Engineer: What is the target?

Analyst: Small ribosomal subunit protein bS16 from Chitinophagaceae. The site is mostly helical, with a short strand and loop residues alongside.

Engineer: The target sequence is MPVKIRLQRHGSKKRPFYFIVVADARSPRDGKFIQKLGTYNPLTVPASVQLDRQKALDWLHKGAQPTDTVRRILSFKGVLYLKHLLRGVKLGLFDDAAAMEKFQVWHSEHEAQLKKRQEANARDRRPRRPMAPTGPKRSES

The starting antibody Fv is VH: EVQLVESGGGLVQPGGSLRLSCATSGYPFEIPSAHWVRQAPGKGLEWVASIKVKSGTTNYNQRFKGRFTISLDKSKRTAYLQMNSLRAEDTAVYYCASKLLFGLEYWGQGTLVTVSS VL: DIQMTQSPSSLSASVGDRVTITCRASQSIYSKRLNFLHWYQQKPGKAPKVLISYANILMSGVPSRFSGSGSGTDFTLTISSLQPEDFATYYCQHSYNTPWTFGQGTKVEIK

Here is the predicted structure of the unmutated complex.
């Protein structure tokens, strides 16, 4: 049975807000879901993402298939990198300390970049930007 | 959802033995390690033992090494803590916990062991 | 064995206060560019929950008012604006070597 990780629309018509949910692929987009993993607000700059990385990672290991947009969110929050690192540890390519060293480097750079963007946005006072700097294209996922 | 469920707690007399179980479910991949952590009533947390799932390597808090044994049955996805020669000071809630890459990320709800003379 | 010493043992604070809890290891827990220090929150009747790993990585679902800092032997957990739900006991714990040890805990009470 295919399981998807996808966005479920909430909020008002002109002010969308999304739940990041795990759902049966046959379920309506905005209907029943199995589990809520977080929220996505595209109207903030940078876009606001609240995500339970551990639950998301667990579902990915179970074979849940993220949509292209959710895949970009998972990449932005480091979930796909954690999945990659856990696989490397399982295969014996490096130990868990080495994996965490790699993650710490990514995390430090990510937090620094996020802080710079938040400071620039506060001075600029412009809401409503897409998540991440990549723009509207999603083919790299 | 990942769950760890402890069982096997209860009342036991000093000198007795008890085996705790920690059943894991909803876990889609092999966890790297399993841990037991205890907490006496009104007291802090105390690490007891761990086992690395792949290698079977065990580590013990030296206070317990002669009396407590951690083991794993991978086919049942269950870790065990065999506790022998129990003493009143072993009265505690015993948690099982699991580590992936961070600290102890998954915890059970604990099982109470009461050792009463 | 590495001893973890927390300070204070308890504190009482108002909603909105900045709260700082310190943790000292009896020897350095820094290796391979990591500080092997983790912070846990435990509410009455519940299992502990990891808040911060490797000194400063905030775990998912944990509010941004929580932060961790420090390196080597001296570490700090900070709650920038205390909320009613932060009433709990906090533990530091090292995973540098075996045995793993926890600090004695810090009980945070809301006035």
């Amino acid at each position: 049975m295919p399981v998807k990780i996808r966005l479920q629309r909430h909020g008002s018509k002109k002010r969308p807000f999304y739940f990041i949910v795990v759902a049966d692929a046959r379920s309506p987009r905005d209907g029943k879901f199995i589990q809520k993993l977080g929220t996505y607000n595209p109207l903030t700059v940078p876009a606001s993402v609240q995500l339970d990385r551990q639950k998301a990672l667990d579902w990915l290991h179970k074979g849940a298939q993220p949509t292209d947009t959710v895949r970009r969110i998972l990449s932005f929050k480091g979930v796909l990198y954690l999945k990659h690192l856990l696989r490397g540890v399982k295969l014996g390519l490096f130990d868990d300390a080495a994996a965490m060293e790699k993650f710490q480097v990514w995390h430090s750079e990510h937090e620094a970049q996020l802080k710079k963007r938040q400071e620039a946005n506060a001075r600029d006072r412009r809401p409503r930007r897409p998540m991440a700097p990549t723009g509207p294209k999603r083919s790299e996922s | 959802e990942v769950q760890l469920v402890e069982s096997g707690g209860g009342l036991v007399q000093p000198g007795g033995s008890l085996r705790l179980s920690c059943a894991t479910s909803g876990y889609p991949f092999e966890i790297p390690s399993a841990h037991w952590v205890r907490q006496a009533p009104g007291k802090g947390l105390e690490w007891v033992a761990s086992i690395k799932v792949k290698s079977g390597t065990t580590n013990y808090n030296q206070r317990f090494k002669g009396r407590f044994t951690i083991s794993l049955d991978k086919s049942k996805r269950t870790a065990y803590l065999q506790m022998n020669s129990l003493r009143a000071e072993d009265t505690a809630v015993y948690y099982c916990a699991s580590k992936l890459l961070f600290g102890l990320e998954y915890w059970g709800q604990g099982t109470l062991v009461t050792v009463s003379s | 064995d590495i001893q973890m010493t927390q300070s204070p043992s308890s504190l009482s604070a108002s909603v909105g206060d900045r709260v700082t809890i310190t943790c000292r290891a009896s020897q350095s827990i820094y290796s391979k560019r990591l500080n092997f220090l983790h912070w846990y929150q435990q509410k009455p009747g519940k299992a502990p929950k990891v808040l911060i790993s490797y000194a400063n990585i905030l775990m998912s679902g944990v509010p941004s008012r929580f932060s961790g800092s420090g390196s080597g032997t001296d570490f700090t957990l900070t709650i920038s604006s205390l909320q009613p739900e932060d009433f709990a006991t906090y533990y530091c714990q090292h995973s540098y070597n075996t045995p793993w040890t926890f600090g004695q805990g810090t009980k945070v009470e809301i006035k």

Analyst: Numbering is sequential along each chain, and residues without a chain label are the target's. All structures and effects on binding here are computed, not measured.

Engineer: Is heavy-chain L101Y a gain-of-affinity substitution?

Analyst: No, predicted affinity falls sharply. This CDR-H3 leucine rests against L86, D96 and M100. With tyrosine, the complex cannot be placed reliably, perhaps because the ring is too bulky.

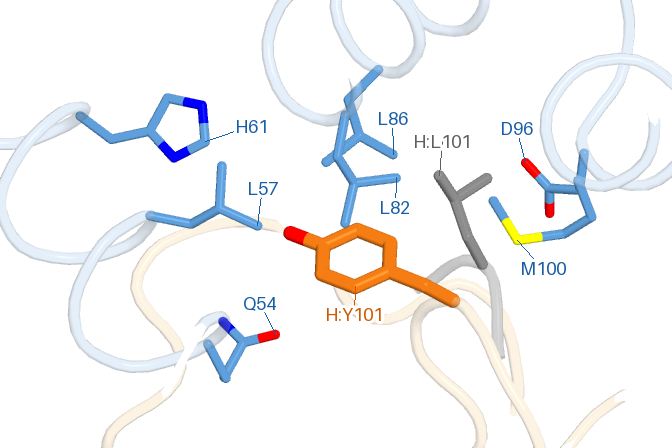
Heavy-chain L101Y near L86, D96 and M100, with the old side chain gray, the new one orange and target residues blue. In every panel, a dashed line is a polar contact in that particular model; the discussion ignores those that don't recur across predictions.

Engineer: What does light-chain S60G do to binding?

Analyst: It strengthens predicted binding and is carried forward. The CDR-L2 serine contacts D52 and hydrogen-bonds to the R53 backbone. Glycine only grazes them, but light-chain G61 gains a backbone hydrogen bond with L51, suggesting that flexibility lets the main chains pair.

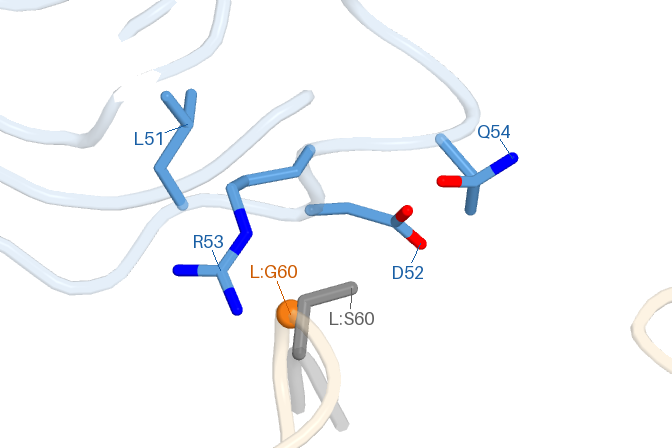
Light-chain S60G beside L51, D52 and R53.

Engineer: Is light-chain M59Q/G60S likely to strengthen binding?

Analyst: No, it probably weakens it. Glutamine loses methionine's faint contact with R53 and Q54. The restored serine hydrogen-bonds to R53, so extra bonds alone do not ensure improvement.

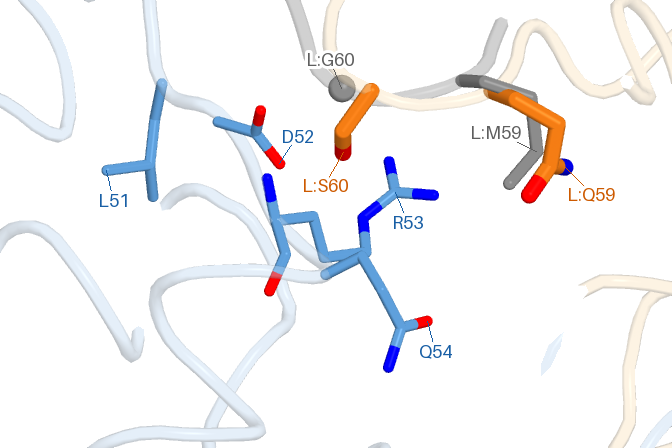
Light-chain M59Q/G60S beside D52, R53 and Q54.

Engineer: Is light-chain I57L/G60S harmful or helpful to the complex?

Analyst: Harmful, the predictions say. Isoleucine lies against F103, Q104 and H107, while leucine keeps only H107. Serine regains its R53 backbone bond, but the light-chain G61 bond to L51 disappears. Either change could be responsible.

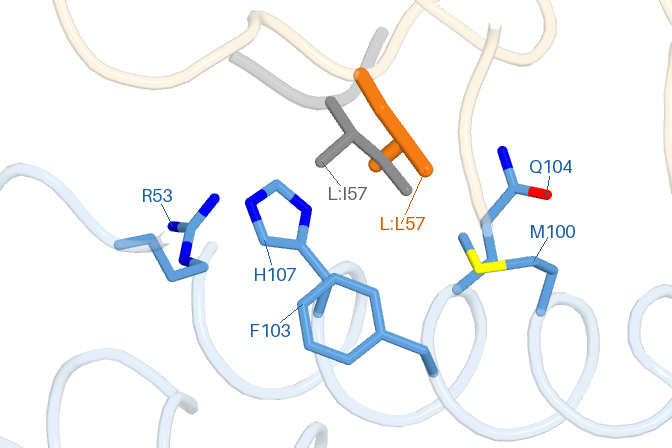
Light-chain I57L near F103, Q104 and H107.

Engineer: Does heavy-chain Y27N with light-chain L58D raise affinity?

Analyst: Yes, predicted affinity improves, and both changes stay. Asparagine gives up tyrosine's marginal contact with D58 and H61. Aspartate keeps leucine's backbone bond to R53 and may suit that positive neighbor, though the contacts don't explain the gain.

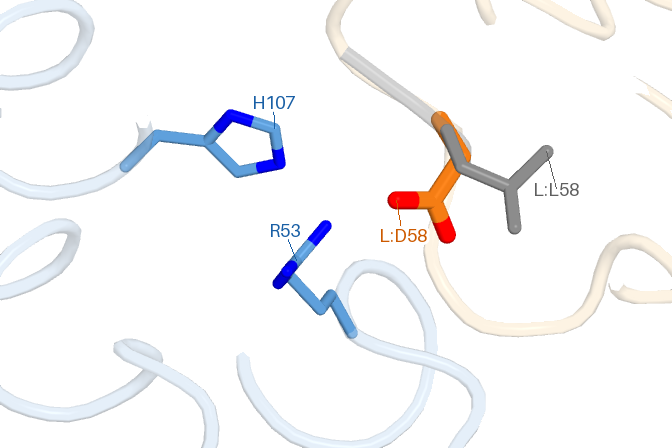
Light-chain L58D near R53 and H107.

Engineer: What does heavy-chain K99G do?

Analyst: It weakens predicted binding relative to the best design so far. Glycine removes the CDR-H3 lysine's salt bridge to D96, so that charge pairing appears valuable.

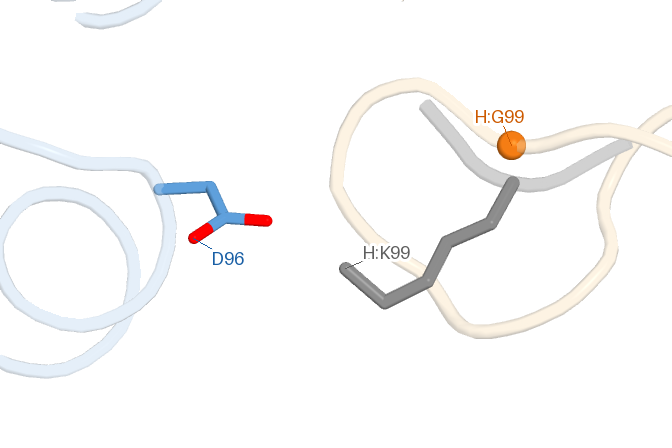
Heavy-chain K99G opposite D96.

Engineer: Is heavy-chain Y106G likely to strengthen binding?

Analyst: No, it is probably neutral, and tyrosine stays. Its contact with Q54 and hydrogen bond to D58 vanish, as does heavy-chain L100's contact with L86. These seem dispensable.

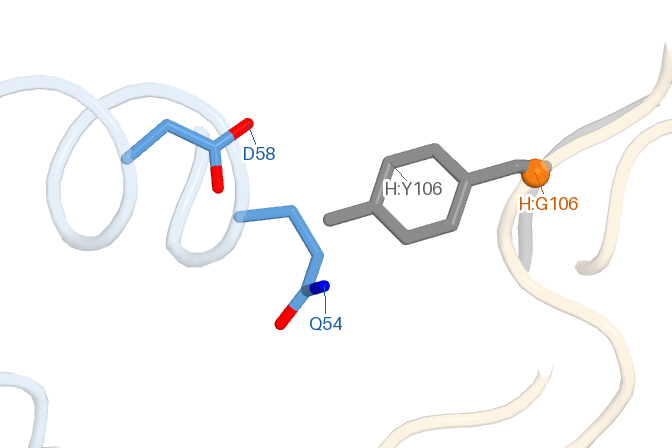
Heavy-chain Y106G near Q54 and D58.

Engineer: Is heavy-chain P28M harmful or helpful?

Analyst: Neither; it is modelled as roughly neutral and is not kept. The CDR-H1 proline touches H61, whereas methionine finds no lasting partner, suggesting this contact matters little.

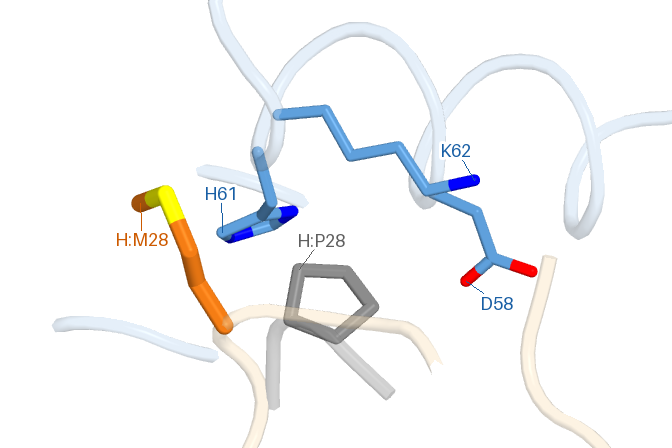
Heavy-chain P28M near D58, H61 and K62.

Engineer: Is light-chain L34Y/D58S a gain-of-affinity pair?

Analyst: No, predicted affinity drops steeply. The CDR-L1 leucine nestles among A97, M100, E101 and Q104, and the aspartate bonds to R53 through its backbone. The changed complex has no dependable arrangement. Crowding by tyrosine is plausible, but cannot be separated from the lost charge.

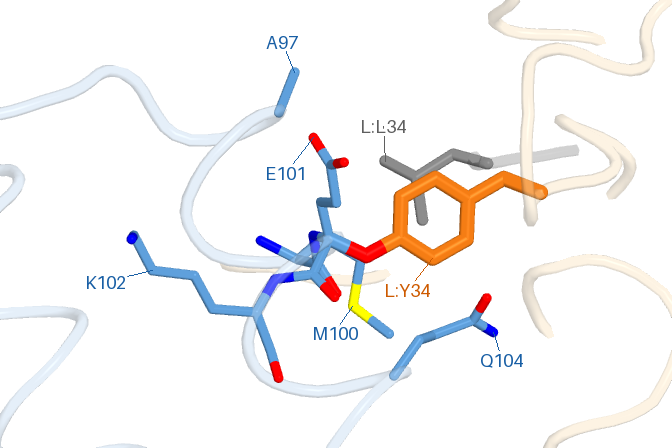
Light-chain L34Y among A97, M100, E101 and Q104.

Engineer: How does light-chain N56S/I57F affect binding?

Analyst: It weakens it in the prediction. Serine loses asparagine's hydrogen bond to Q104. Phenylalanine keeps isoleucine's contacts with F103 and H107 but also leaves Q104. Either loss may matter.

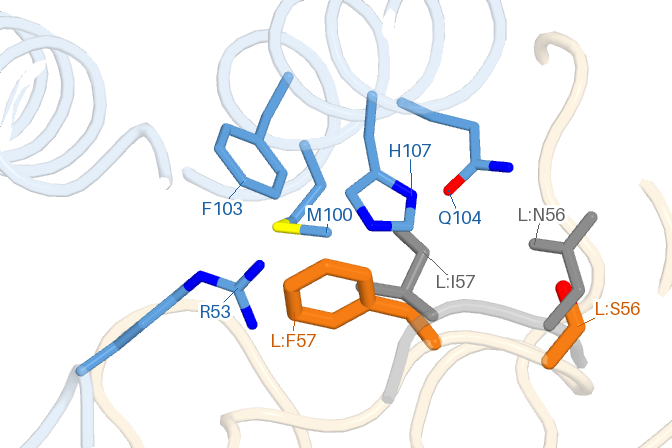
Light-chain N56S/I57F near F103, Q104 and H107.

Engineer: Is light-chain L34Q likely to strengthen binding?

Analyst: No, it probably weakens it. Glutamine still meets E101 and Q104 but abandons A97 and M100, nonpolar partners that presumably prefer leucine. Light-chain N56 also loses its bond to Q104.

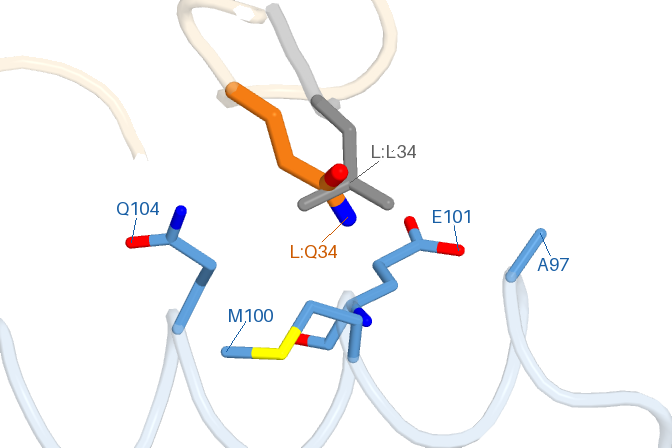
Light-chain L34Q among A97, M100, E101 and Q104.

Engineer: Is light-chain N56Y harmful or helpful?

Analyst: Helpful, as computed, and it joins the best design so far. Tyrosine gives up the Q104 hydrogen bond and only brushes Q104 and H107. However, light-chain K32 gains a salt bridge to D95, light-chain R33 a backbone bond to Q104, and light-chain D58 a hydrogen bond to H107. The benefit may come from resettling these loops.

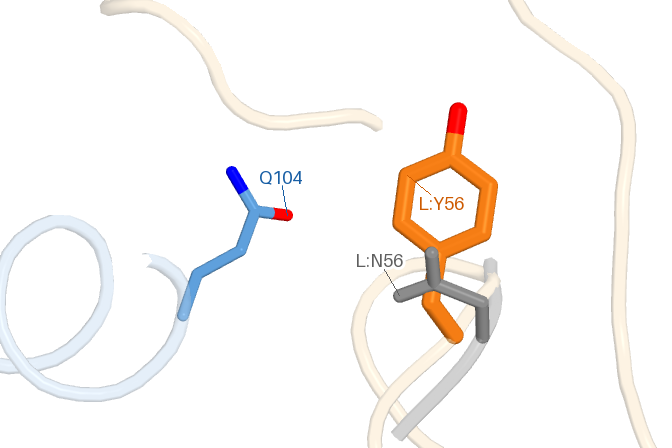
Light-chain N56Y beside Q104.

Engineer: Is reverting with heavy-chain N27Y a gain in affinity?

Analyst: No, predicted affinity is about unchanged, so asparagine stays. Neither residue holds a target contact. This suggests the earlier paired gain came mainly from light-chain L58D.

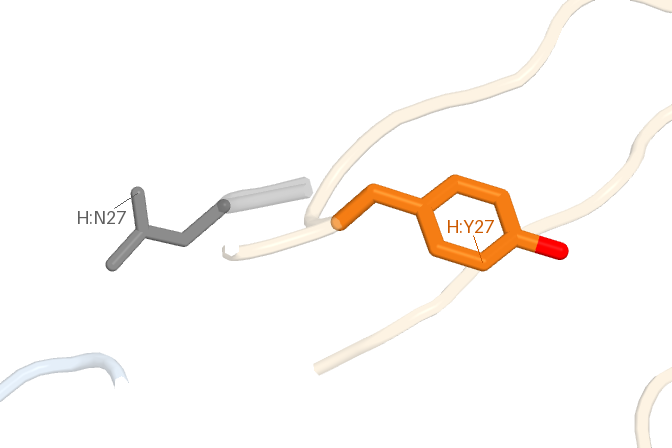
Heavy-chain N27Y, with the old binder laid onto the new pose and no target residue close enough to draw.

Engineer: What does light-chain S31Y do to binding?

Analyst: Nothing notable; predicted binding holds steady, and serine stays. Neither side chain engages the target. The light-chain K32 bridge to D95 disappears, so it seems inessential.

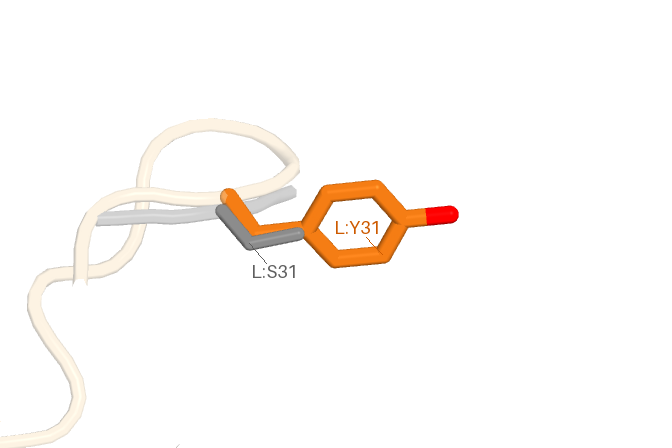
Light-chain S31Y, with no target residue close enough to draw.

Engineer: Is light-chain D58S alone likely to strengthen binding?

Analyst: No, it probably weakens it. Aspartate now forms a salt bridge with R53 and a hydrogen bond with H107, apparently outweighing repulsion from nearby E111. Serine retains only the backbone bond to R53, and the backbone bonds from light-chain M59 to R53 and light-chain G60 to L51 also go.

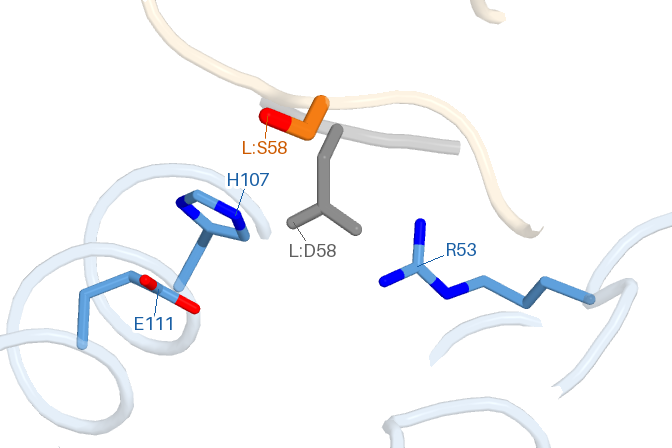
Light-chain D58S near R53, H107 and E111.

Engineer: Is heavy-chain N27Y with light-chain M59Q harmful or helpful?

Analyst: Harmful, by prediction. The heavy-chain position stays out of contact, while glutamine loses methionine's backbone bond to R53 and merely skims L51 through Q54. Since heavy-chain N27Y alone is neutral, glutamine is the likelier cause.

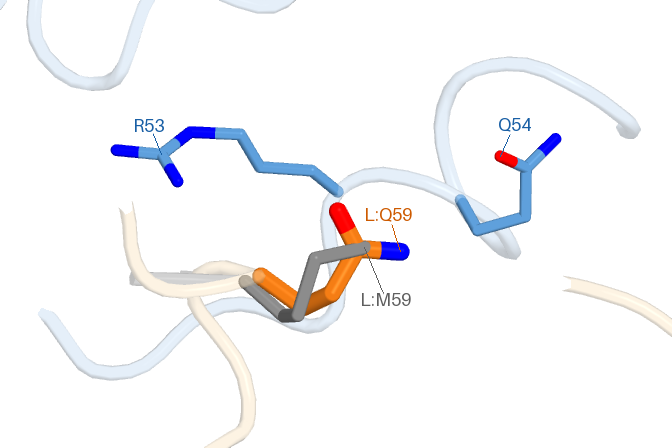
Light-chain M59Q beside R53 and Q54.

Engineer: Does heavy-chain N27Y with light-chain Y30K raise affinity?

Analyst: No, predicted affinity is about the same, and neither is kept. Neither position grips the target before or after. Light-chain K32 trades its D95 bridge for contact with E101, and light-chain R33 loses its E101 bridge, apparently at little net cost.

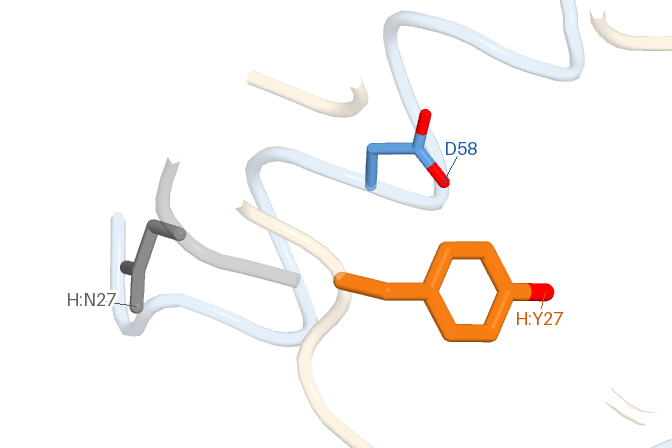
Heavy-chain N27Y near D58, with the old binder laid onto the new pose.

Engineer: Which design is best overall?

Analyst: The one with heavy-chain Y27N and light-chain N56Y/L58D/S60G. It is predicted to bind far better than the start, with a confidently modelled interface.

Its sequence is VH: EVQLVESGGGLVQPGGSLRLSCATSGNPFEIPSAHWVRQAPGKGLEWVASIKVKSGTTNYNQRFKGRFTISLDKSKRTAYLQMNSLRAEDTAVYYCASKLLFGLEYWGQGTLVTVSS VL: DIQMTQSPSSLSASVGDRVTITCRASQSIYSKRLNFLHWYQQKPGKAPKVLISYAYIDMGGVPSRFSGSGSGTDFTLTISSLQPEDFATYYCQHSYNTPWTFGQGTKVEIK

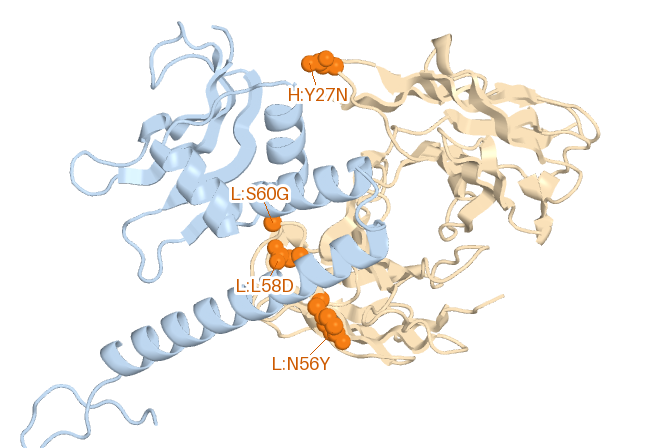
The final complex, target pale blue and binder pale orange, with side chains that differ from the start as orange spheres.

Engineer: What does this target want from a binder?

Analyst: The predictions favor snug nonpolar contacts around M100 and F103, with leucines at heavy-chain 101 and light-chain 34 and isoleucine at light-chain 57. Heavy-chain F102 and light-chain Y54 also cover this patch, though neither is varied.

They favor complementary charges, with heavy-chain K99 facing D96 and light-chain D58 facing R53 and H107. In CDR-L2, light-chain M59 and a flexible light-chain G60 appear to support backbone pairing with R53 and L51, while light-chain Y56 seems to help indirectly.

They argue against tyrosine at either of those leucines, glutamine at light-chain 34 or 59, and removing those charges, although some of that evidence comes from paired changes. Heavy-chain 27, 28 and 106 and light-chain 30 and 31 tolerate the changes tried.